Researcher: A phenylalanine stands out on one strand of this site. What is the protein, and what binder do we start from?

Modeller: The target is a lipocalin-like domain-containing protein from Maribacter. Every structure and outcome here is computed, and no affinity is measured.

Researcher: The target sequence is MKKPFNLLLLAVLAIFQLSCSNDDDNNEASLNSKSVTDCGELTVSPTGVQVCMTGAEFALPNETITYAAEYNSNLARFTWTIISGDMEIINIEYSATDGISKSIATVKFNPDFNGNGVIKMLAKDSKGSGVFKHEVALEKTN

Our starting 66-residue minibinder is NDEYEFYYKDEDYEVEIEIEEKDGIYEIKKKIIDKKTGEEYEFYYKEEKKGNRPPKMLNNPGELLQ

How do they meet?

Modeller: The binder's first strand pairs backbone to backbone with the target strand from Lys127 to Lys133, laying binder Tyr4 against that phenylalanine, Phe132. Farther along, binder Pro54 rests on target Thr54, and binder Lys56 reaches target Glu41, Leu42 and Gln50.

Researcher: Does the first trial, F6L+M57F, sacrifice binding strength?

Modeller: No, predicted strength improves, and this becomes the parent, the design that further substitutions build on. Leu6 keeps the first strand's contact with target Val51. On the fifth strand, Phe57 settles against target Gly48 and Val49, where methionine only grazed the surface. Binder Lys49 also gains a salt bridge to target Glu57. Fuller packing may help, but neither substitution is isolated.

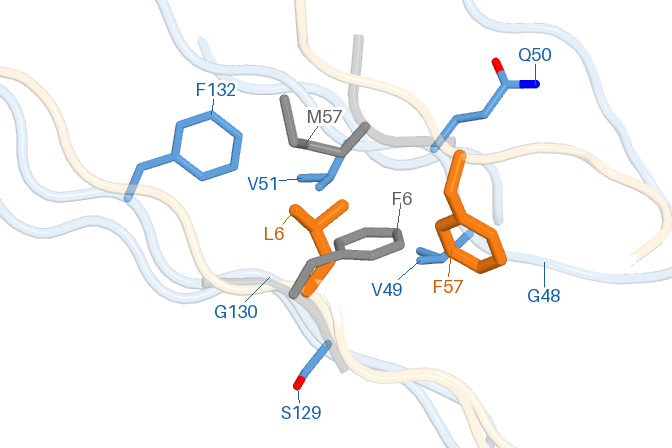
F6L+M57F near target Gly48, Val49 and Val51, with old side chains gray, new ones orange and target residues blue. The close-ups each come from a single predicted structure, whose polar contacts are dashed; only those that persist from model to model count as bonds in the text.

Researcher: Give me a call on K9F+N59P: keep, cut, or indifferent?

Modeller: Cut; predicted binding worsens. Phe9 retains the backbone pairing with target Lys127 and adds packing there. Pro59 loses asparagine's hydrogen bonds to target Thr47 and Gln50. Proline has no backbone NH and suits strands poorly, making it the likelier culprit.

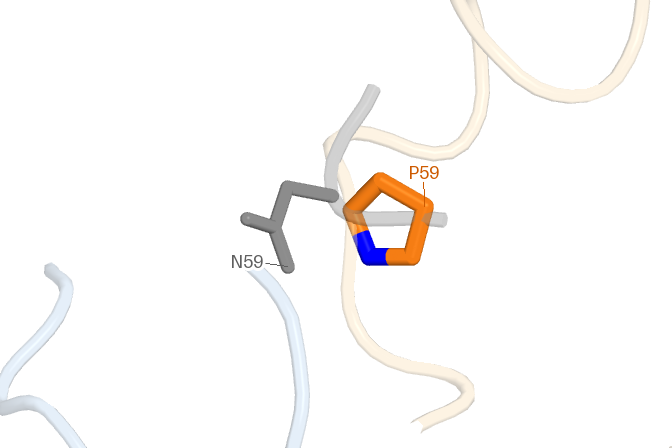
N59P, with the old binder overlaid on the new pose and no target residue near enough to draw.

Researcher: Does E5S reduce binding to the target?

Modeller: No, modelled binding holds, and the parent stays. Serine makes the same backbone bond to target Val131. The pose shifts and binder Phe57 pairs with target Val51, without net benefit.

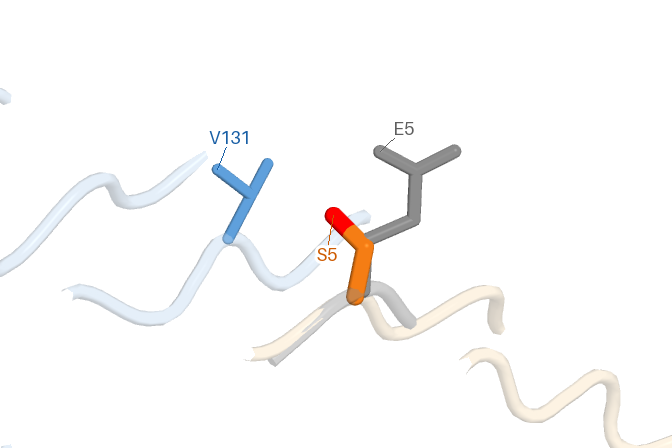
E5S beside target Val131, with the old binder overlaid on the new pose.

Researcher: Would Y8M leave the binder binding any differently from the parent?

Modeller: Yes, more weakly in the prediction. Tyr8 lies across target Thr47, Gly48, Val49 and Lys127 and hydrogen-bonds to the Gly48 backbone. Methionine keeps only Val49, suggesting that a broad ring covers this patch better than a flexible chain.

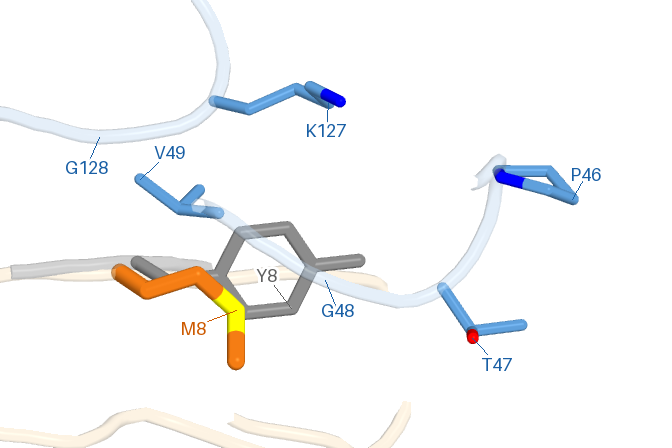
Y8M near target Thr47, Gly48, Val49 and Lys127.

Researcher: Does E3R sacrifice binding strength?

Modeller: No, computed strength is preserved, with no gain to carry forward. The pose shifts, but the first strand's backbone bond to target Lys133 survives the charge reversal, presumably because it needs no particular side chain.

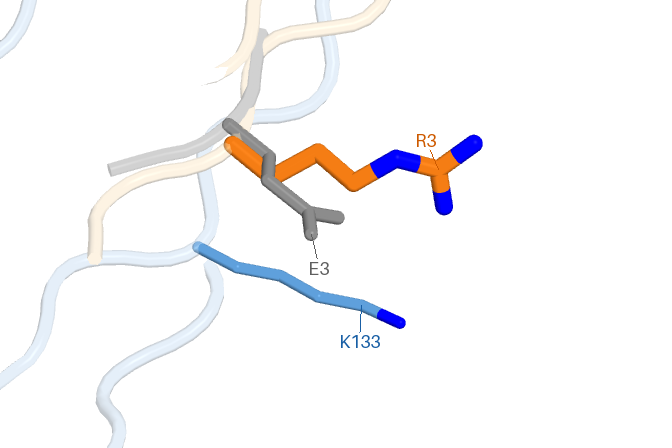
E3R beside target Lys133.

Researcher: Your call on P55A: keep, cut, or indifferent?

Modeller: Indifferent; predicted binding is flat, so proline stays. This loop residue trades a glancing touch on target Val51 for one on Phe132, so there seems little to lose in this parent. Binder Phe57 again pairs with Val51.

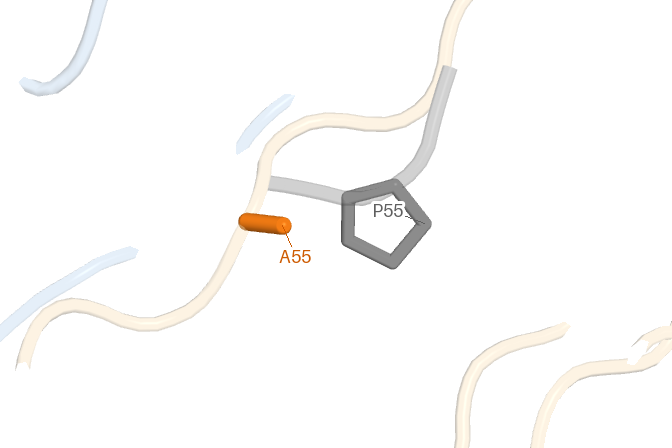
P55A, with the old binder overlaid on the new pose and no target residue within drawing range.

Researcher: Does Y8F+F57R reduce binding?

Modeller: Yes, predicted binding falls sharply, and no reliable pose remains. In the parent, both rings lie on target Gly48 and Val49. The pair removes tyrosine's hydroxyl and puts a charge by that nonpolar patch, and either could be responsible.

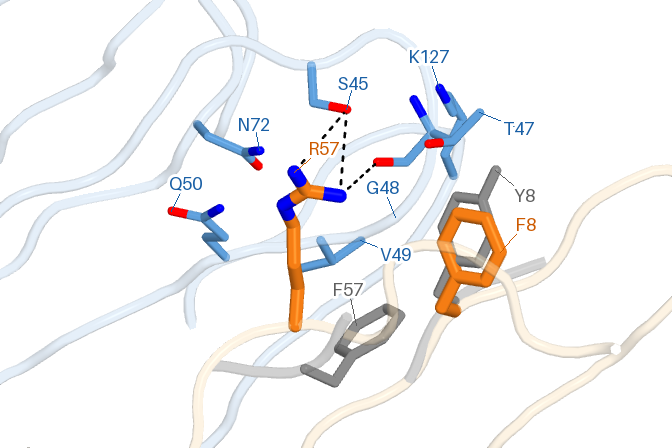
Y8F+F57R near target Thr47, Gly48, Val49 and Gln50.

Researcher: Would E21D+L58S+N59F bind any differently from the parent?

Modeller: Yes, much more strongly by prediction, making it the new parent. Position 21, on the second strand, stays off the interface. Ser58 sits against target Gln50, whereas leucine only brushed Gly48. Phe59 exchanges asparagine's bonds to target Thr47 and Gln50 for backbone pairing with Val49. Binder Pro55 now bonds to the target Met53 backbone, and Lys56 packs against target Cys52.

Better alignment of the fifth strand plausibly outweighs the losses: the Lys49 salt bridge, and Tyr8's Thr47 contact and Gly48 bond. Binder Asp2 also ends up near the like charge of target Glu135. No single substitution can take the credit.

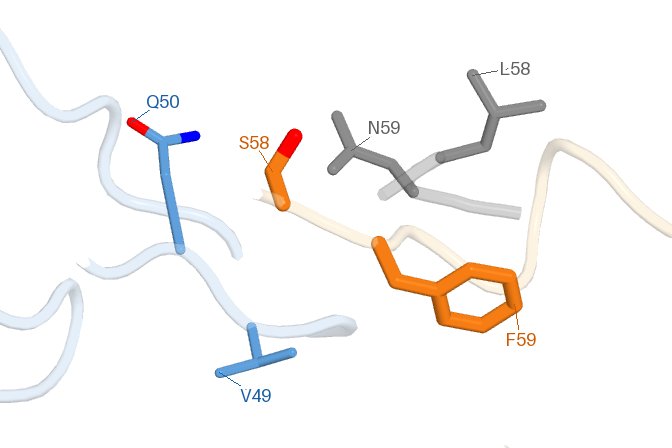
L58S and N59F by target Val49 and Gln50, with the old binder overlaid on the new pose.

Researcher: Does E5A+P55Y sacrifice binding strength?

Modeller: Yes, a great deal of predicted strength. Ala5 still pairs with target Val131, but Tyr55 merely skims the surface, giving up proline's Met53 bond and snug fit on Phe132. Binder Asn60 loses its hydrogen bonds to target Ser45 and Thr47, though Tyr8 regains Gly48 bonding and Val49 packing. Tyrosine may be too bulky here, but it is not tested alone.

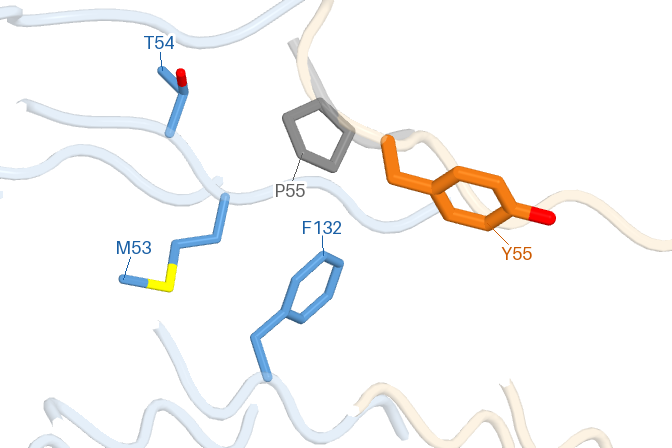
P55Y near target Met53, Thr54 and Phe132.

Researcher: Keep, cut, or indifferent on P54V?

Modeller: Cut; modelled binding worsens. Valine touches target Cys39 and Thr54 just as proline does, so the local contacts do not explain it. Farther away, binder Tyr8 recovers contacts with target Thr47 through Val49, while Asn60 again lets go of Ser45 and Thr47.

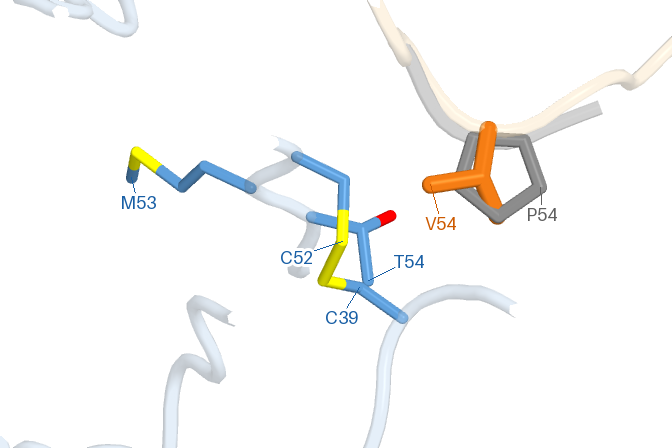
P54V against target Cys39 and Thr54.

Researcher: Does D2V reduce binding?

Modeller: Yes, the predicted reduction is large. Asp2, just before the first strand, hydrogen-bonds to target His134 and the Glu135 backbone. Valine only leans on Glu135, and binder Asn1 and Asn60 lose their bonds too. Removing the charge apparently cannot compensate for losing a polar anchor.

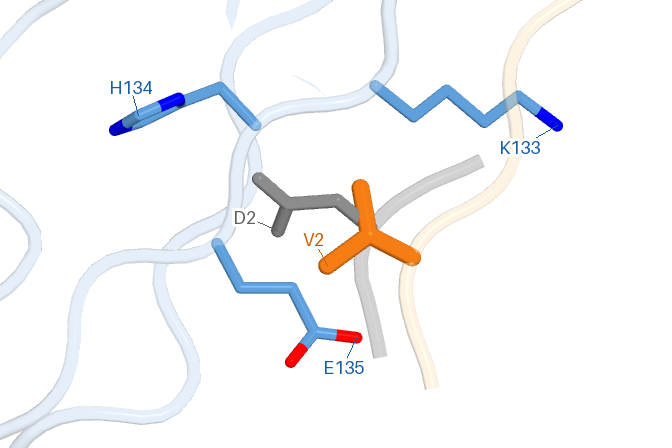
D2V near target His134 and Glu135.

Researcher: Would E3N+E5R+N60S bind any differently?

Modeller: Yes, far more weakly in the model. Positions 3 and 5 keep their backbone bonds to target Lys133 and Val131, but binder Leu6 comes off Val51. Ser60 scarcely reaches target Gly48, and asparagine's bonds to Ser45 and Thr47 are gone. The shorter side chain may matter, although Arg5 or Asn3 could share the blame.

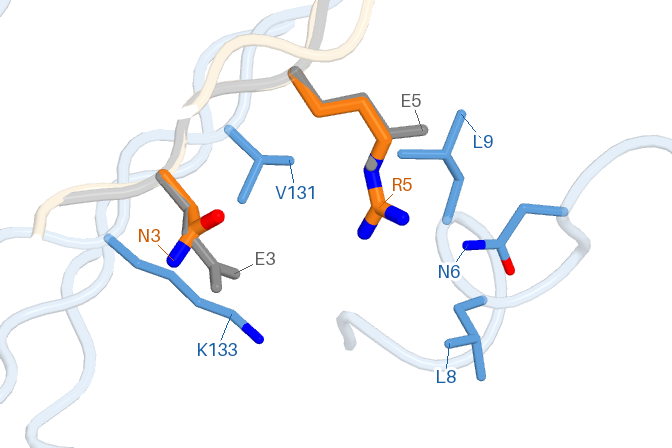
E3N and E5R near target Val131 and Lys133, with the old binder overlaid on the new pose.

Researcher: Does D2N sacrifice binding strength?

Modeller: No, predicted strength improves, and this becomes the parent. Asn2 gives up target His134 but keeps the bond to the Glu135 backbone, while binder Tyr8 regains Val49. The amide probably succeeds by removing the repulsion with Glu135 while still hydrogen-bonding, which valine cannot do.

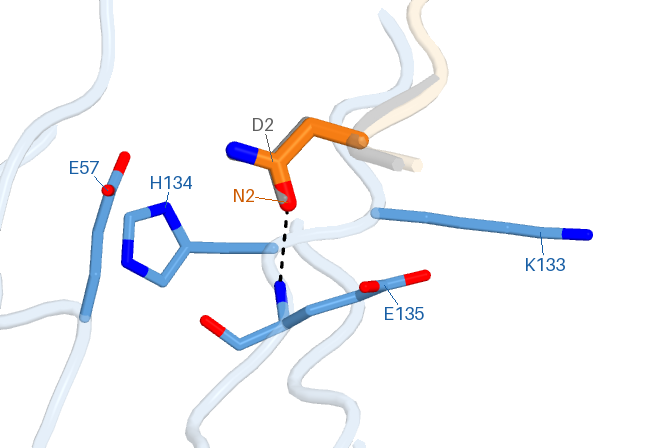
D2N near target His134 and Glu135.

Researcher: And your call on E5S in this parent?

Modeller: Keep; computed binding improves, so it carries forward. The backbone bond to target Val131 is unchanged and binder Tyr8 slips off Val49, so the contacts offer no explanation. The same substitution was neutral earlier, suggesting that its value depends on the rest of the binder.

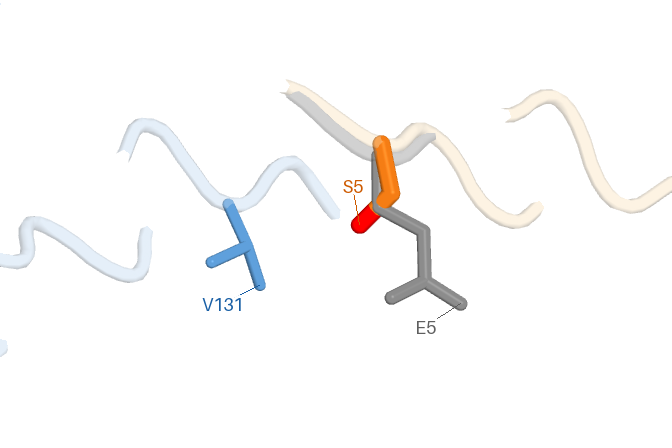
E5S next to target Val131.

Researcher: Does N2D+L6F+F57R reduce binding?

Modeller: Yes, severely in the prediction, leaving no dependable pose. This restores the charge near target Glu135, enlarges the residue on Val51, and replaces Phe57, which now pairs with Val51 and packs against Phe132. Both variants containing Arg57 lose their pose, which casts suspicion on it, but neither isolates it.

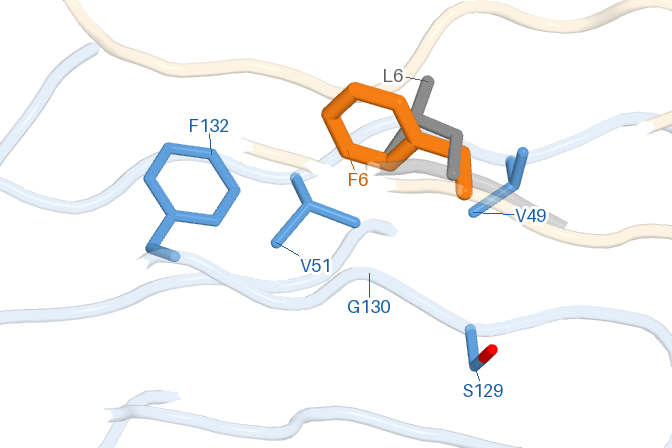
L6F near target Val49, Val51 and Phe132, with the variant overlaid on the earlier design's pose.

Researcher: Would R53Q bind any differently?

Modeller: No, essentially no differently by prediction, and the parent stands. Neither side chain makes lasting contact with the target from this loop position.

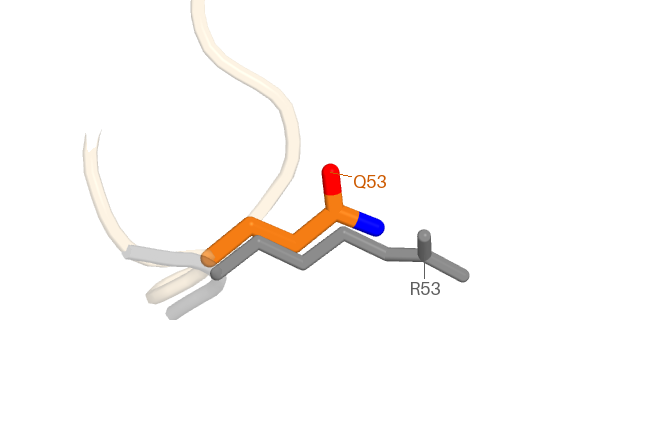
R53Q, with no target residue close enough to show.

Researcher: Does P54V+G62D+E63D sacrifice binding strength?

Modeller: No, predicted strength is preserved, though the parent is not displaced. Val54 keeps target Cys39 and Thr54. In the binder's helix, Asp62 adds a hydrogen bond to target Thr47, while position 63 stays clear. Tyr8 also regains Val49. The new bond might offset valine's earlier cost, but the parent has changed too.

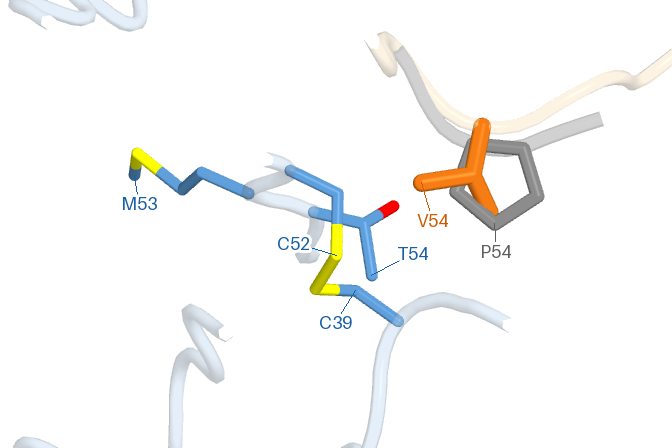
P54V beside target Cys39 and Thr54.

Researcher: Which design comes out best overall?

Modeller: The one carrying D2N+E5S+F6L+E21D+M57F+L58S+N59F, which has a confidently modelled interface and is predicted to bind far better than the start.

Its sequence is NNEYSLYYKDEDYEVEIEIEDKDGIYEIKKKIIDKKTGEEYEFYYKEEKKGNRPPKFSFNPGELLQ

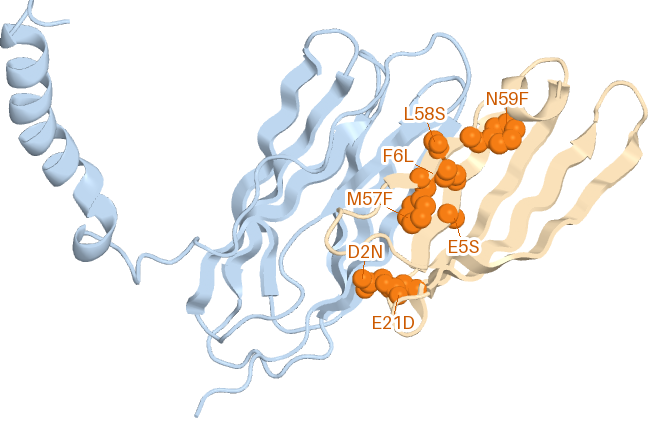
The final complex, with the target pale blue, the binder pale orange and side chains that differ from the start as orange spheres.

Researcher: So what does this target want from a binder?

Modeller: The predictions favor backbone pairing along two target strands: binder positions 3, 5, 7 and 9 with Lys133, Val131, Ser129 and Lys127, and positions 55, 57 and 59 with Met53, Val51 and Val49. Position 3 tolerates either charge, while serine suits position 5.

Around that frame, the best design sets Tyr4, Pro55 and Phe57 against target Phe132, Leu6 on Val51, and a broad Tyr8 over Gly48 and Lys127. Pro54, Lys56, a small Ser58 and Phe59 complete the second stretch. At the ends, the predictions favor neutral hydrogen-bonding side chains: Asn2 by target Glu135, and Asn60 by Ser45 and Thr47.

They argue against valine or a negative charge at binder position 2, methionine at 8, and valine alone at 54. On the weaker evidence of combined substitutions, they also disfavor a bulky ring at 55, arginine at 57, proline at 59 and a shorter side chain at 60.